User: An exposed helical methionine, flanked by aromatic side chains, marks this site on MraZ, a transcriptional regulator from Ureaplasma. I have a nanobody to pair with it, and both chains are numbered sequentially, without an antibody numbering scheme.

The target sequence is MSFIGLYQHTIDAKNRICLPAKVKATLDQASKLYLTIGVEGNIEVYLPAAFEAYMNKIANLPNNNANARKFVRFVTSNSYSVDIDSSNRILVPQPLVEKAKLSKDIYIIGNINKYEIWNKAQYDEYILDASDSLDDLVKDFDGF

The starting nanobody is EVQLVESGGGLVQAGGSLRLSCVASGISISNSFMAWYRQPPGNERDWVATIGEHIIMDADSVKGRFTVSRDNAKNTLYLQMNSLEPEDTATYYCWDGDRGIWGQGTLVTVSS

Predicted structure:
Amino acid sequence: MSFIGLYQHTIDAKNRICLPAKVKATLDQASKLYLTIGVEGNIEVYLPAAFEAYMNKIANLPNNNANARKFVRFVTSNSYSVDIDSSNRILVPQPLVEKAKLSKDIYIIGNINKYEIWNKAQYDEYILDASDSLDDLVKDFDGF
Amino acid sequence: EVQLVESGGGLVQAGGSLRLSCVASGISISNSFMAWYRQPPGNERDWVATIGEHIIMDADSVKGRFTVSRDNAKNTLYLQMNSLEPEDTATYYCWDGDRGIWGQGTLVTVSS
């Protein structure tokens, strides 16, 4: 199932996010999610099968490449399993809240095989920069 | 020298059990992101299970049958394998994800 869309939402003072009904519906009755930090400084959210695929991918990165080892360490040290509680909430680990600079206003964003959690203001700034150069971003790729 | 050394593999009948050990030397694995992978004959290496400071997870193919655990006092990672099936036949590798270190592997053969 492909995850799409942008959902404006909030994180509460106890670092809980109530999953939007439309997001929860795409999670195929999962009771656990796997959170890690993304290269953009956002939080990536995986279903179990997607996280398993990710684990196979990162372990196959070349051991003799220092950048690959740093990346793997960055991911593994920032990976968390979280439960979806009976009120459809997840508790975002405090270290991830800090690294992603989350505050009250957030976005939950579908990105095909995962969801992402962003600080709202940071995402708005990020996407504004991207829209200023959309032609440059895709000029080397066919079909855009 | 930093090493991960797996042991406990062998030949076992379908339905049987084995416990694999991975002893770490030269480092502490108490808070490390550790994993078991397996490589079936003629196939690519597949993830089996992970234990980290904030995460524990196993692959769907082994769920309910395999259990990863860690004994900090012995600096040892374990994989308890129950209800073994012929498709579990593989070389099993211990991996320290924080350091990118692999063990040399231990062979498990499950006969029908």
């Amino acid at each position: 199932m492909s995850f799409i869309g942008l959902y404006q939402h909030t994180i509460d003072a106890k670092n809980r996010i109530c999953l939007p009904a439309k997001v929860k519906a795409t999670l195929d009755q999962a009771s656990k999610l796997y959170l890690t930090i993304g290269v953009e400084g956002n939080i990536e959210v995986y279903l179990p099968a997607a996280f398993e695929a990710y684990m196979n991918k990162i372990a196959n990165l070349p051991n003799n490449n220092a950048n690959a080892r740093k990346f793997v360490r960055f991911v593994t040290s920032n990976s968390y399993s979280v439960d979806i509680d009976s009120s459809n909430r997840i508790l975002v680990p405090q270290p991830l809240v800090e690294k992603a600079k989350l505050s009250k206003d957030i976005y939950i964003i579908g990105n095909i095989n995962k969801y992402e959690i962003w600080n709202k203001a940071q995402y708005d700034e990020y996407i504004l920069d991207a829209s200023d150069s959309l032609d440059d971003l895709v000029k080397d790729f066919d079909g855009f | 020298e930093v090493q991960l050394v797996e042991s406990g593999g062998g030949l076992v009948q379908a339905g049987g059990s084995l416990r694999l050990s991975c002893v770490a030397s030269g480092i502490s694995i108490s808070n490390s992101f550790m994993a078991w992978y397996r490589q079936p004959p003629g196939n690519e290496r597949d993830w089996v299970a992970t234990i980290g400071e904030h995460i524990i997870m196993d692959a769907d193919s082994v769920k309910g049958r395999f259990t990863v655990s860690r004994d900090n006092a012995k600096n040892t990672l374990y994989l308890q394998m129950n209800s073994l099936e012929p498709e579990d036949t593989a070389t099993y590798y211990c991996w320290d994800g924080d350091r990118g270190i692999w063990g040399q592997g231990t062979l498990v053969t499950v006969s029908s």

How do they meet?

Expert: All structures and outcomes here come from comparing predicted complexes, not from measurement. That methionine, target M55, lies against binder F33 and W47. CDR2 covers target Y34, P48, F51 and S79 to S81, while CDR3 reaches A59, V72, R73 and T76. Each candidate is compared with the template, the best design so far.

User: Do W95->F and G97->D together compromise recognition of the target?

Expert: Yes, predicted recognition suffers badly. Binder W95 rests on target A59 and V72, and G97 skims V72, R73 and T76. The candidate has no reliable pose, so the smaller ring, the added charge or both could be responsible.

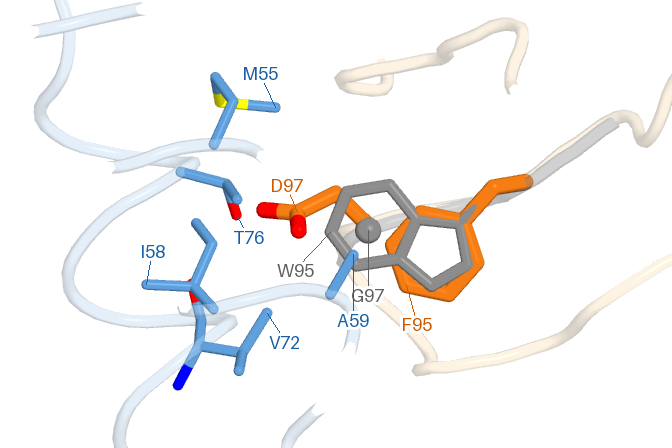
W95->F and G97->D overlaid on the template's pose near target A59, V72 and T76, with old side chains gray, new ones orange and target residues blue. In every panel, a dashed line is a polar contact in that particular model; the discussion ignores those that don't recur across predictions.

User: True or false: F33->T changes binding very little.

Expert: False; predicted binding deteriorates. In CDR1, F33 spans target M55 and T76. A small, polar threonine probably cannot cover that surface, though its placement is uncertain.

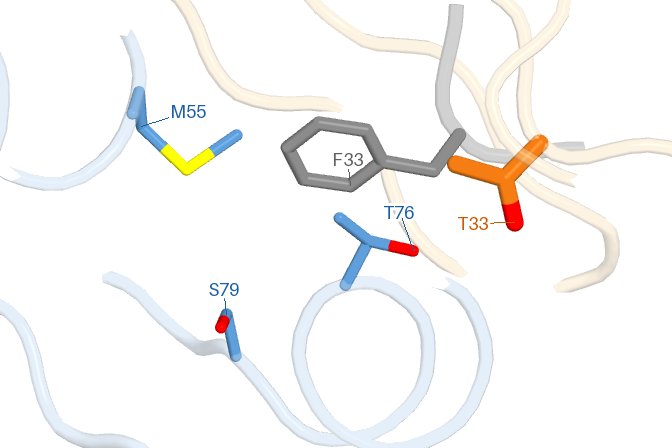
F33->T beside target M55, T76 and S79.

User: Does F33->M lose or gain affinity?

Expert: It loses a great deal of predicted affinity, and no convincing complex forms. Methionine is hydrophobic too, which suggests that target M55 and T76 favor the phenyl ring's flat, rigid shape.

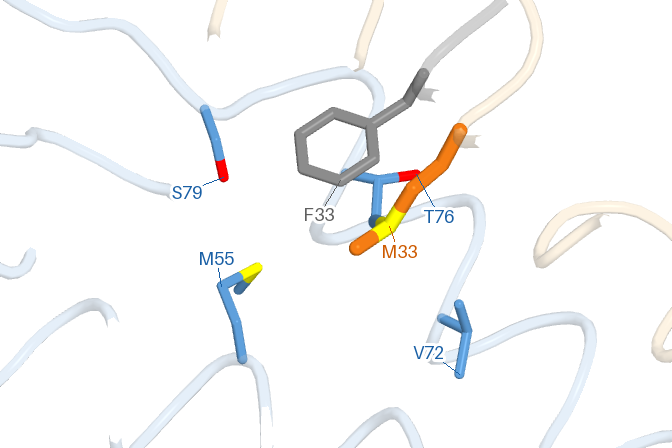
F33->M beside target M55, V72, T76 and S79.

User: Should I expect F33->W with M57->V to boost binding?

Expert: No, expect a steep decline. Tryptophan may crowd the space F33 fills, and valine may fall short of target Y34, P48 and F51, which binder M57 touches. Without a dependable pose or separate candidates, neither can be singled out.

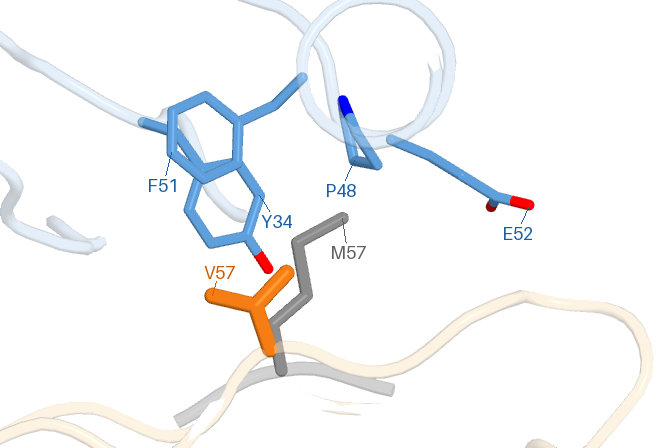
M57->V overlaid on the template's pose near target Y34, P48, F51 and E52.

User: Real talk, is D98->S plus G100->L bad news?

Expert: No, good news: predicted binding rises. Binder G100 only grazes target N63, whereas leucine nestles among L61, N63, A68, R69 and V72 and adds a backbone hydrogen bond to N63. S98 keeps the backbone bond to target R73 but drops the bond to T76, and binder D60 loses its bond to E52. Burying leucine plausibly outweighs those losses, although the mutations come as a pair. Both enter the template.

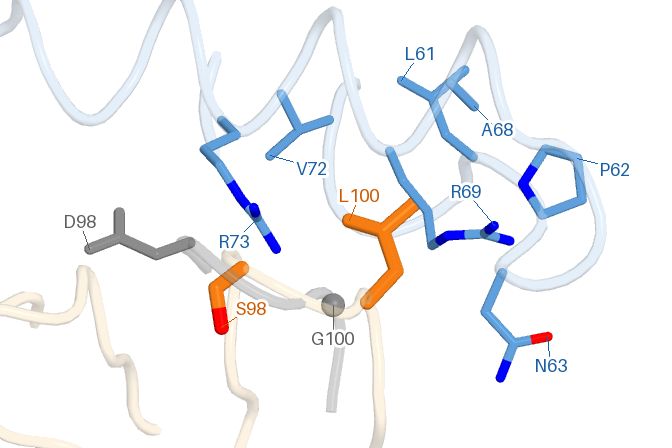
G100->L and D98->S near target L61, N63, A68, R69, V72 and R73.

User: Does W95->L compromise recognition?

Expert: Yes, modelled recognition weakens. In this template W95 reaches target I58, A59 and V72; leucine keeps only A59. Binder W47 also loses its contacts with target M55 and N56. The broad indole seems necessary to bridge the two helices.

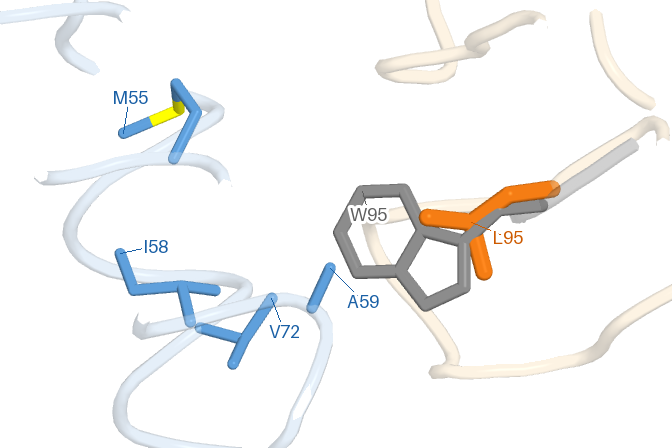
W95->L beside target I58, A59 and V72.

User: True or false: H54->I with I55->L makes little difference.

Expert: False; predicted binding deteriorates sharply, leaving no trustworthy pose. Binder H54 leans on target Y80 and pairs backbone to backbone with S81, while I55 meets Y34, F51 and S79. Shifting the side-chain branching here may disturb that pairing, but the two effects are inseparable.

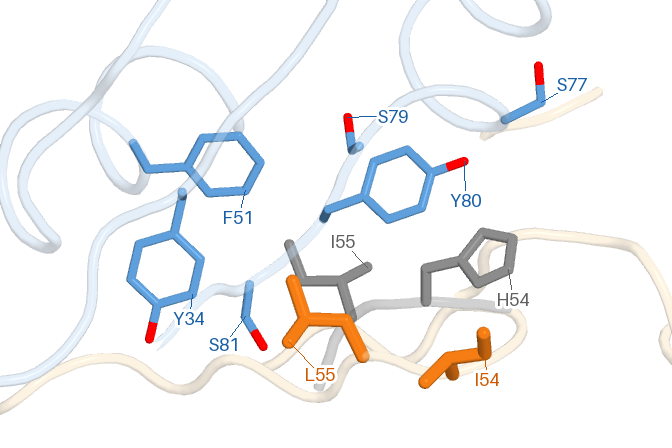
H54->I and I55->L overlaid on the template's pose near target Y34, F51, S79, Y80 and S81.

User: Is affinity lost or gained with G97->V and R99->P?

Expert: Much is lost in the prediction, and the binder finds no settled position. G97 only brushes target V72 and R73, and R99 brushes N63 and R69, so lost contacts explain little. Both replacements restrict the backbone and might distort CDR3.

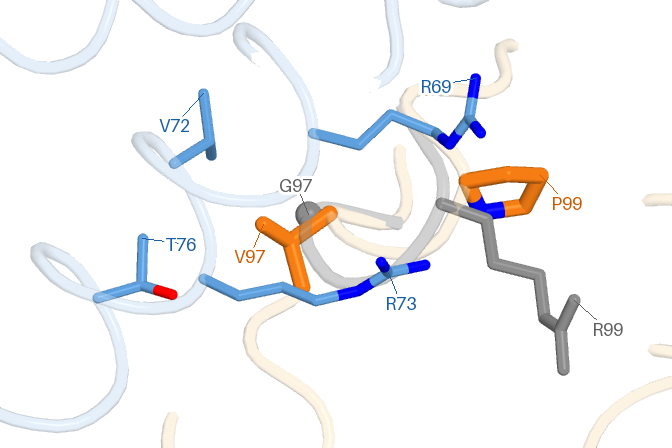
G97->V and R99->P near target R69, V72, R73 and T76.

User: Should I expect a boost from L100->K with I101->T?

Expert: No, expect a large decline, with no credible pose. Lysine would bring positive charge into leucine's largely nonpolar niche, next to target R69. That is a plausible cause, though replacing binder I101, which just reaches target N63, may contribute.

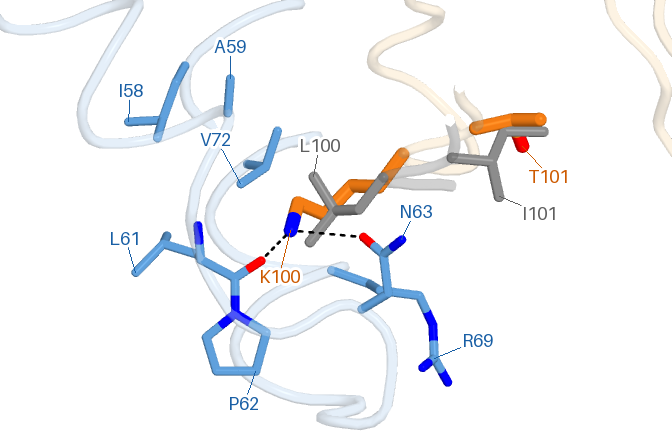
L100->K and I101->T near target L61, N63, R69 and V72.

User: Is L100->D bad news?

Expert: Yes, predicted binding suffers heavily. Aspartate gives up leucine's snug fit and backbone bond, merely skirting target N63, R69 and R73. Binder W95 also comes away from I58 and A59. Despite the nearby arginines, this niche appears to prefer a hydrocarbon to a negative charge.

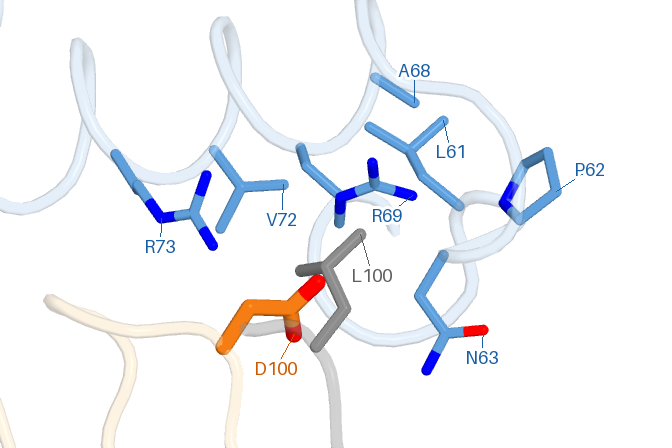
L100->D among target L61, N63, R69, V72 and R73.

User: Do F33->I and L100->P compromise recognition?

Expert: Yes, severely, according to the prediction. Binder I33 keeps target T76 but loses M55, as does W47. P100 retains only R69 and V72 and, lacking an amide hydrogen, cannot donate a backbone bond. Both patches thin out, so either mutation could account for the drop.

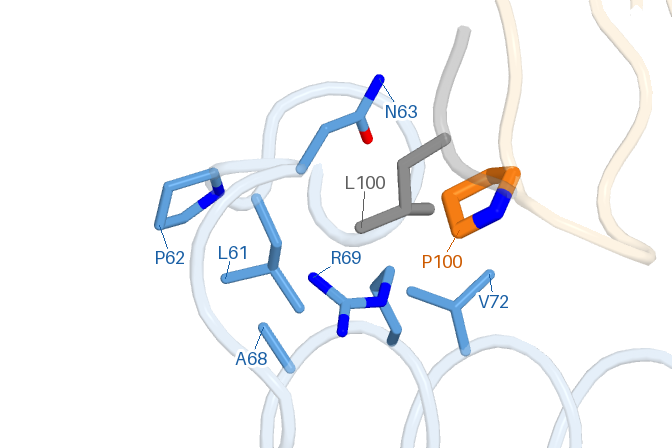
L100->P among target L61, N63, A68, R69 and V72.

User: True or false: F33->K changes binding very little.

Expert: False; computed binding falls steeply, and the pose is unresolved. Lysine replaces the ring against target M55 and T76 with a flexible, charged chain, probably a poor match in both shape and polarity.

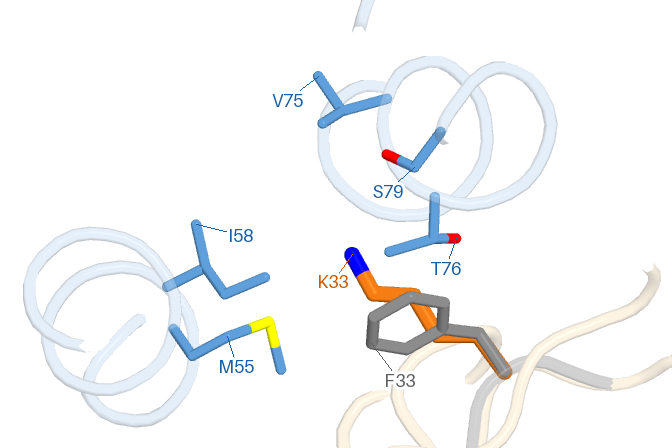
F33->K overlaid on the template's pose near target M55, I58, T76 and S79.

User: Does G97->R lose or gain affinity?

Expert: It loses much of its predicted affinity and cannot be placed reliably. This time the binder's glycine changes alone. Since aspartate and valine also appear in poor candidates, the position may need glycine's flexibility or lack room beside target V72 and R73.

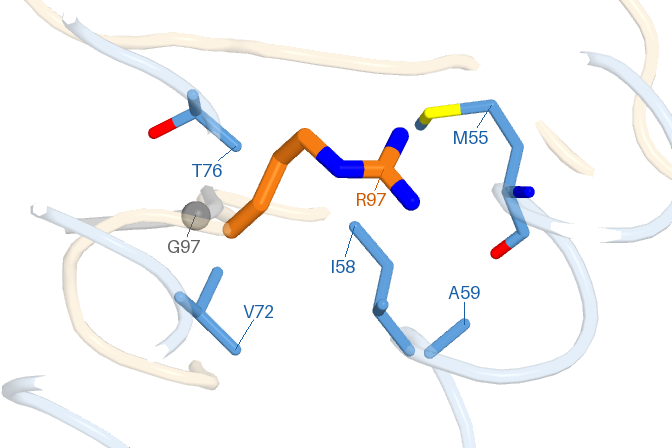
G97->R overlaid on the template's pose near target M55, A59, V72 and T76.

User: Should I expect R99->W to boost binding?

Expert: Yes, a boost is predicted. Like the arginine, tryptophan only brushes target N63 and R69, now with R73 too. Binder Y37 moves its hydrogen bond from target M55 to N56, and W47 loses contact with both. These contacts do not explain the gain, but removing a positive charge near two target arginines may help. W99 joins the template.

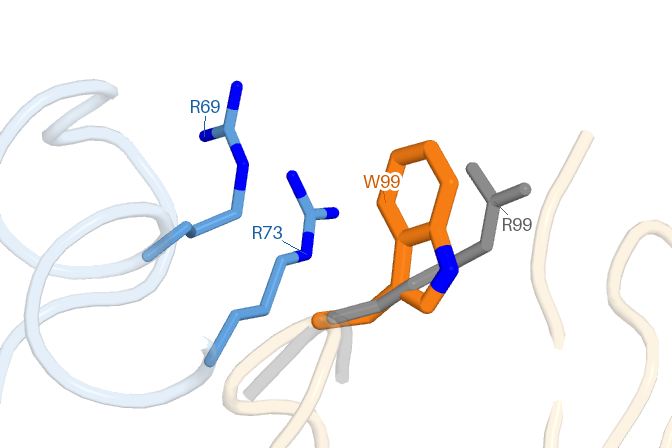
R99->W near target R69 and R73.

User: Is L100->P on its own bad news?

Expert: Yes, modelled binding suffers greatly. Proline leaves all of leucine's partners and touches target N64 instead, while binder I55 slips off S79 and Y80. The ring is probably too compact and rigid to fill the niche.

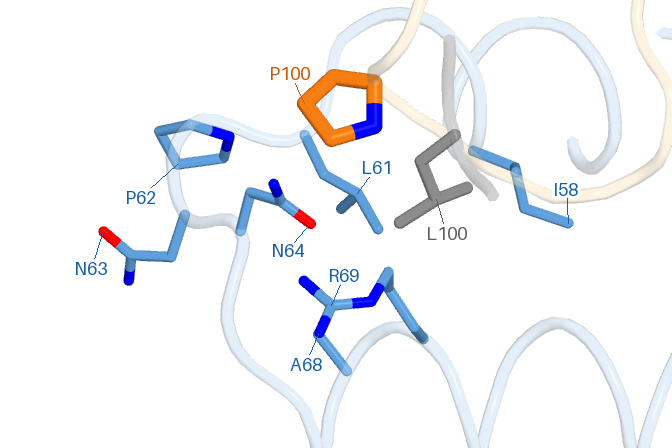
L100->P near target L61, N63, N64, A68 and R69.

User: Does I55->M with L100->S compromise recognition?

Expert: Yes, predicted recognition is far poorer. The binder's new M55 keeps target Y34, F51 and S79 but loses Y80. S100 makes a backbone bond to N63 and touches R69, yet abandons L61, A68 and V72. That lost nonpolar contact is the likelier cause, though this pair alone cannot establish it.

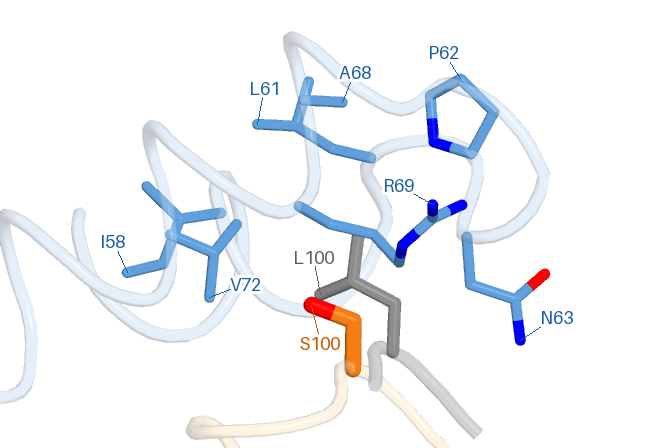
L100->S among target L61, N63, A68, R69 and V72.

User: True or false: S98->M makes little difference.

Expert: False; predicted binding deteriorates. Either residue bonds to target R73 through the backbone, and the longer side chain finds no new partner. Binder W47 even regains target M55 and N56, so the contacts leave the decline unexplained.

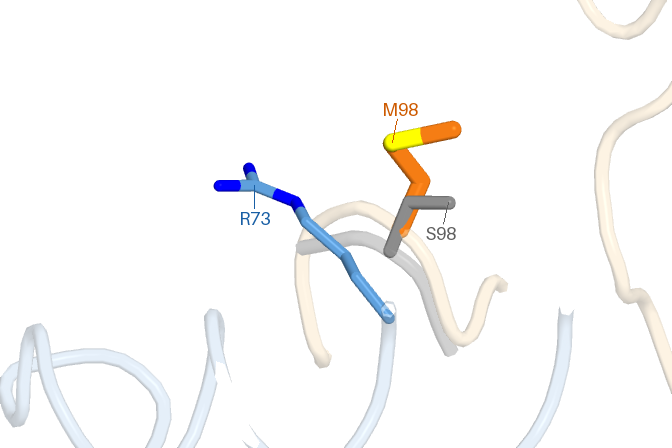
S98->M beside target R73.

User: Does I55->M alone lose or gain affinity?

Expert: It gains predicted affinity and is carried forward. Methionine keeps target Y34 and F51 while releasing S79 and Y80, and binder M57 loses F51. Meanwhile, binder W47 and T50 close onto the target's own M55. A flexible side chain may let CDR2 settle better against the aromatic rings. This also points to L100->S as the liability in the earlier pair.

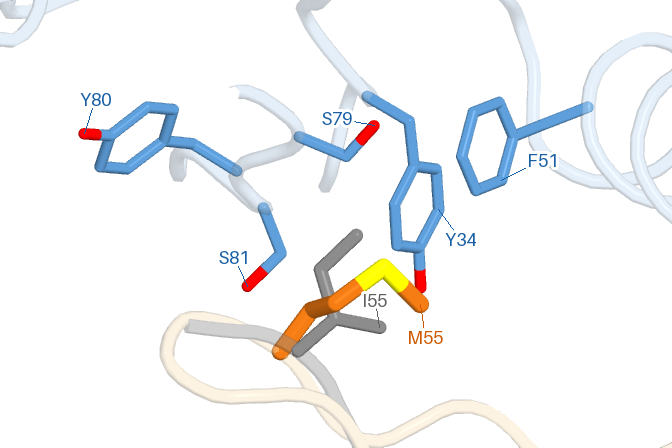
I55->M near target Y34, F51, S79, Y80 and S81.

User: Which design comes out best overall?

Expert: The one combining I55->M, D98->S, R99->W and G100->L. It is predicted to bind far better than the start, with a confidently modelled interface.

Its sequence is EVQLVESGGGLVQAGGSLRLSCVASGISISNSFMAWYRQPPGNERDWVATIGEHMIMDADSVKGRFTVSRDNAKNTLYLQMNSLEPEDTATYYCWDGSWLIWGQGTLVTVSS

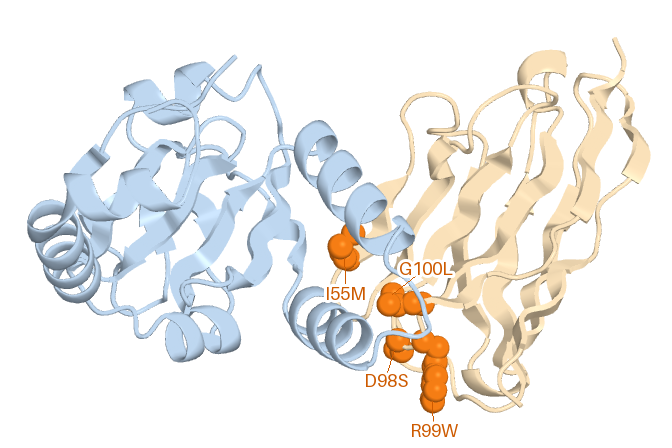
The final complex, with the target pale blue, the binder pale orange and side chains that differ from the start as orange spheres.

User: So what does this target want from a binder?

Expert: The predictions favor well-fitted nonpolar side chains on several patches. Binder F33 covers target F51, M55 and T76, with W47 and T50 also meeting M55. W95 supplies a large ring against target I58 and A59, and L100 fills the niche formed by L61, N63, A68, R69 and V72. Methionine suits binder position 55, against target Y34 and F51, with M57 alongside on Y34 and P48.

The favored design also keeps hydrogen bonds from binder Y37 to target N56, H54 to S81 and S98 to R73. Around the target's arginines, the predictions prefer glycine at binder position 97, serine over methionine at 98 and tryptophan over arginine at 99. They argue against replacing F33, shrinking W95, adding a side chain at 97, or putting a charged, small polar or proline residue at 100.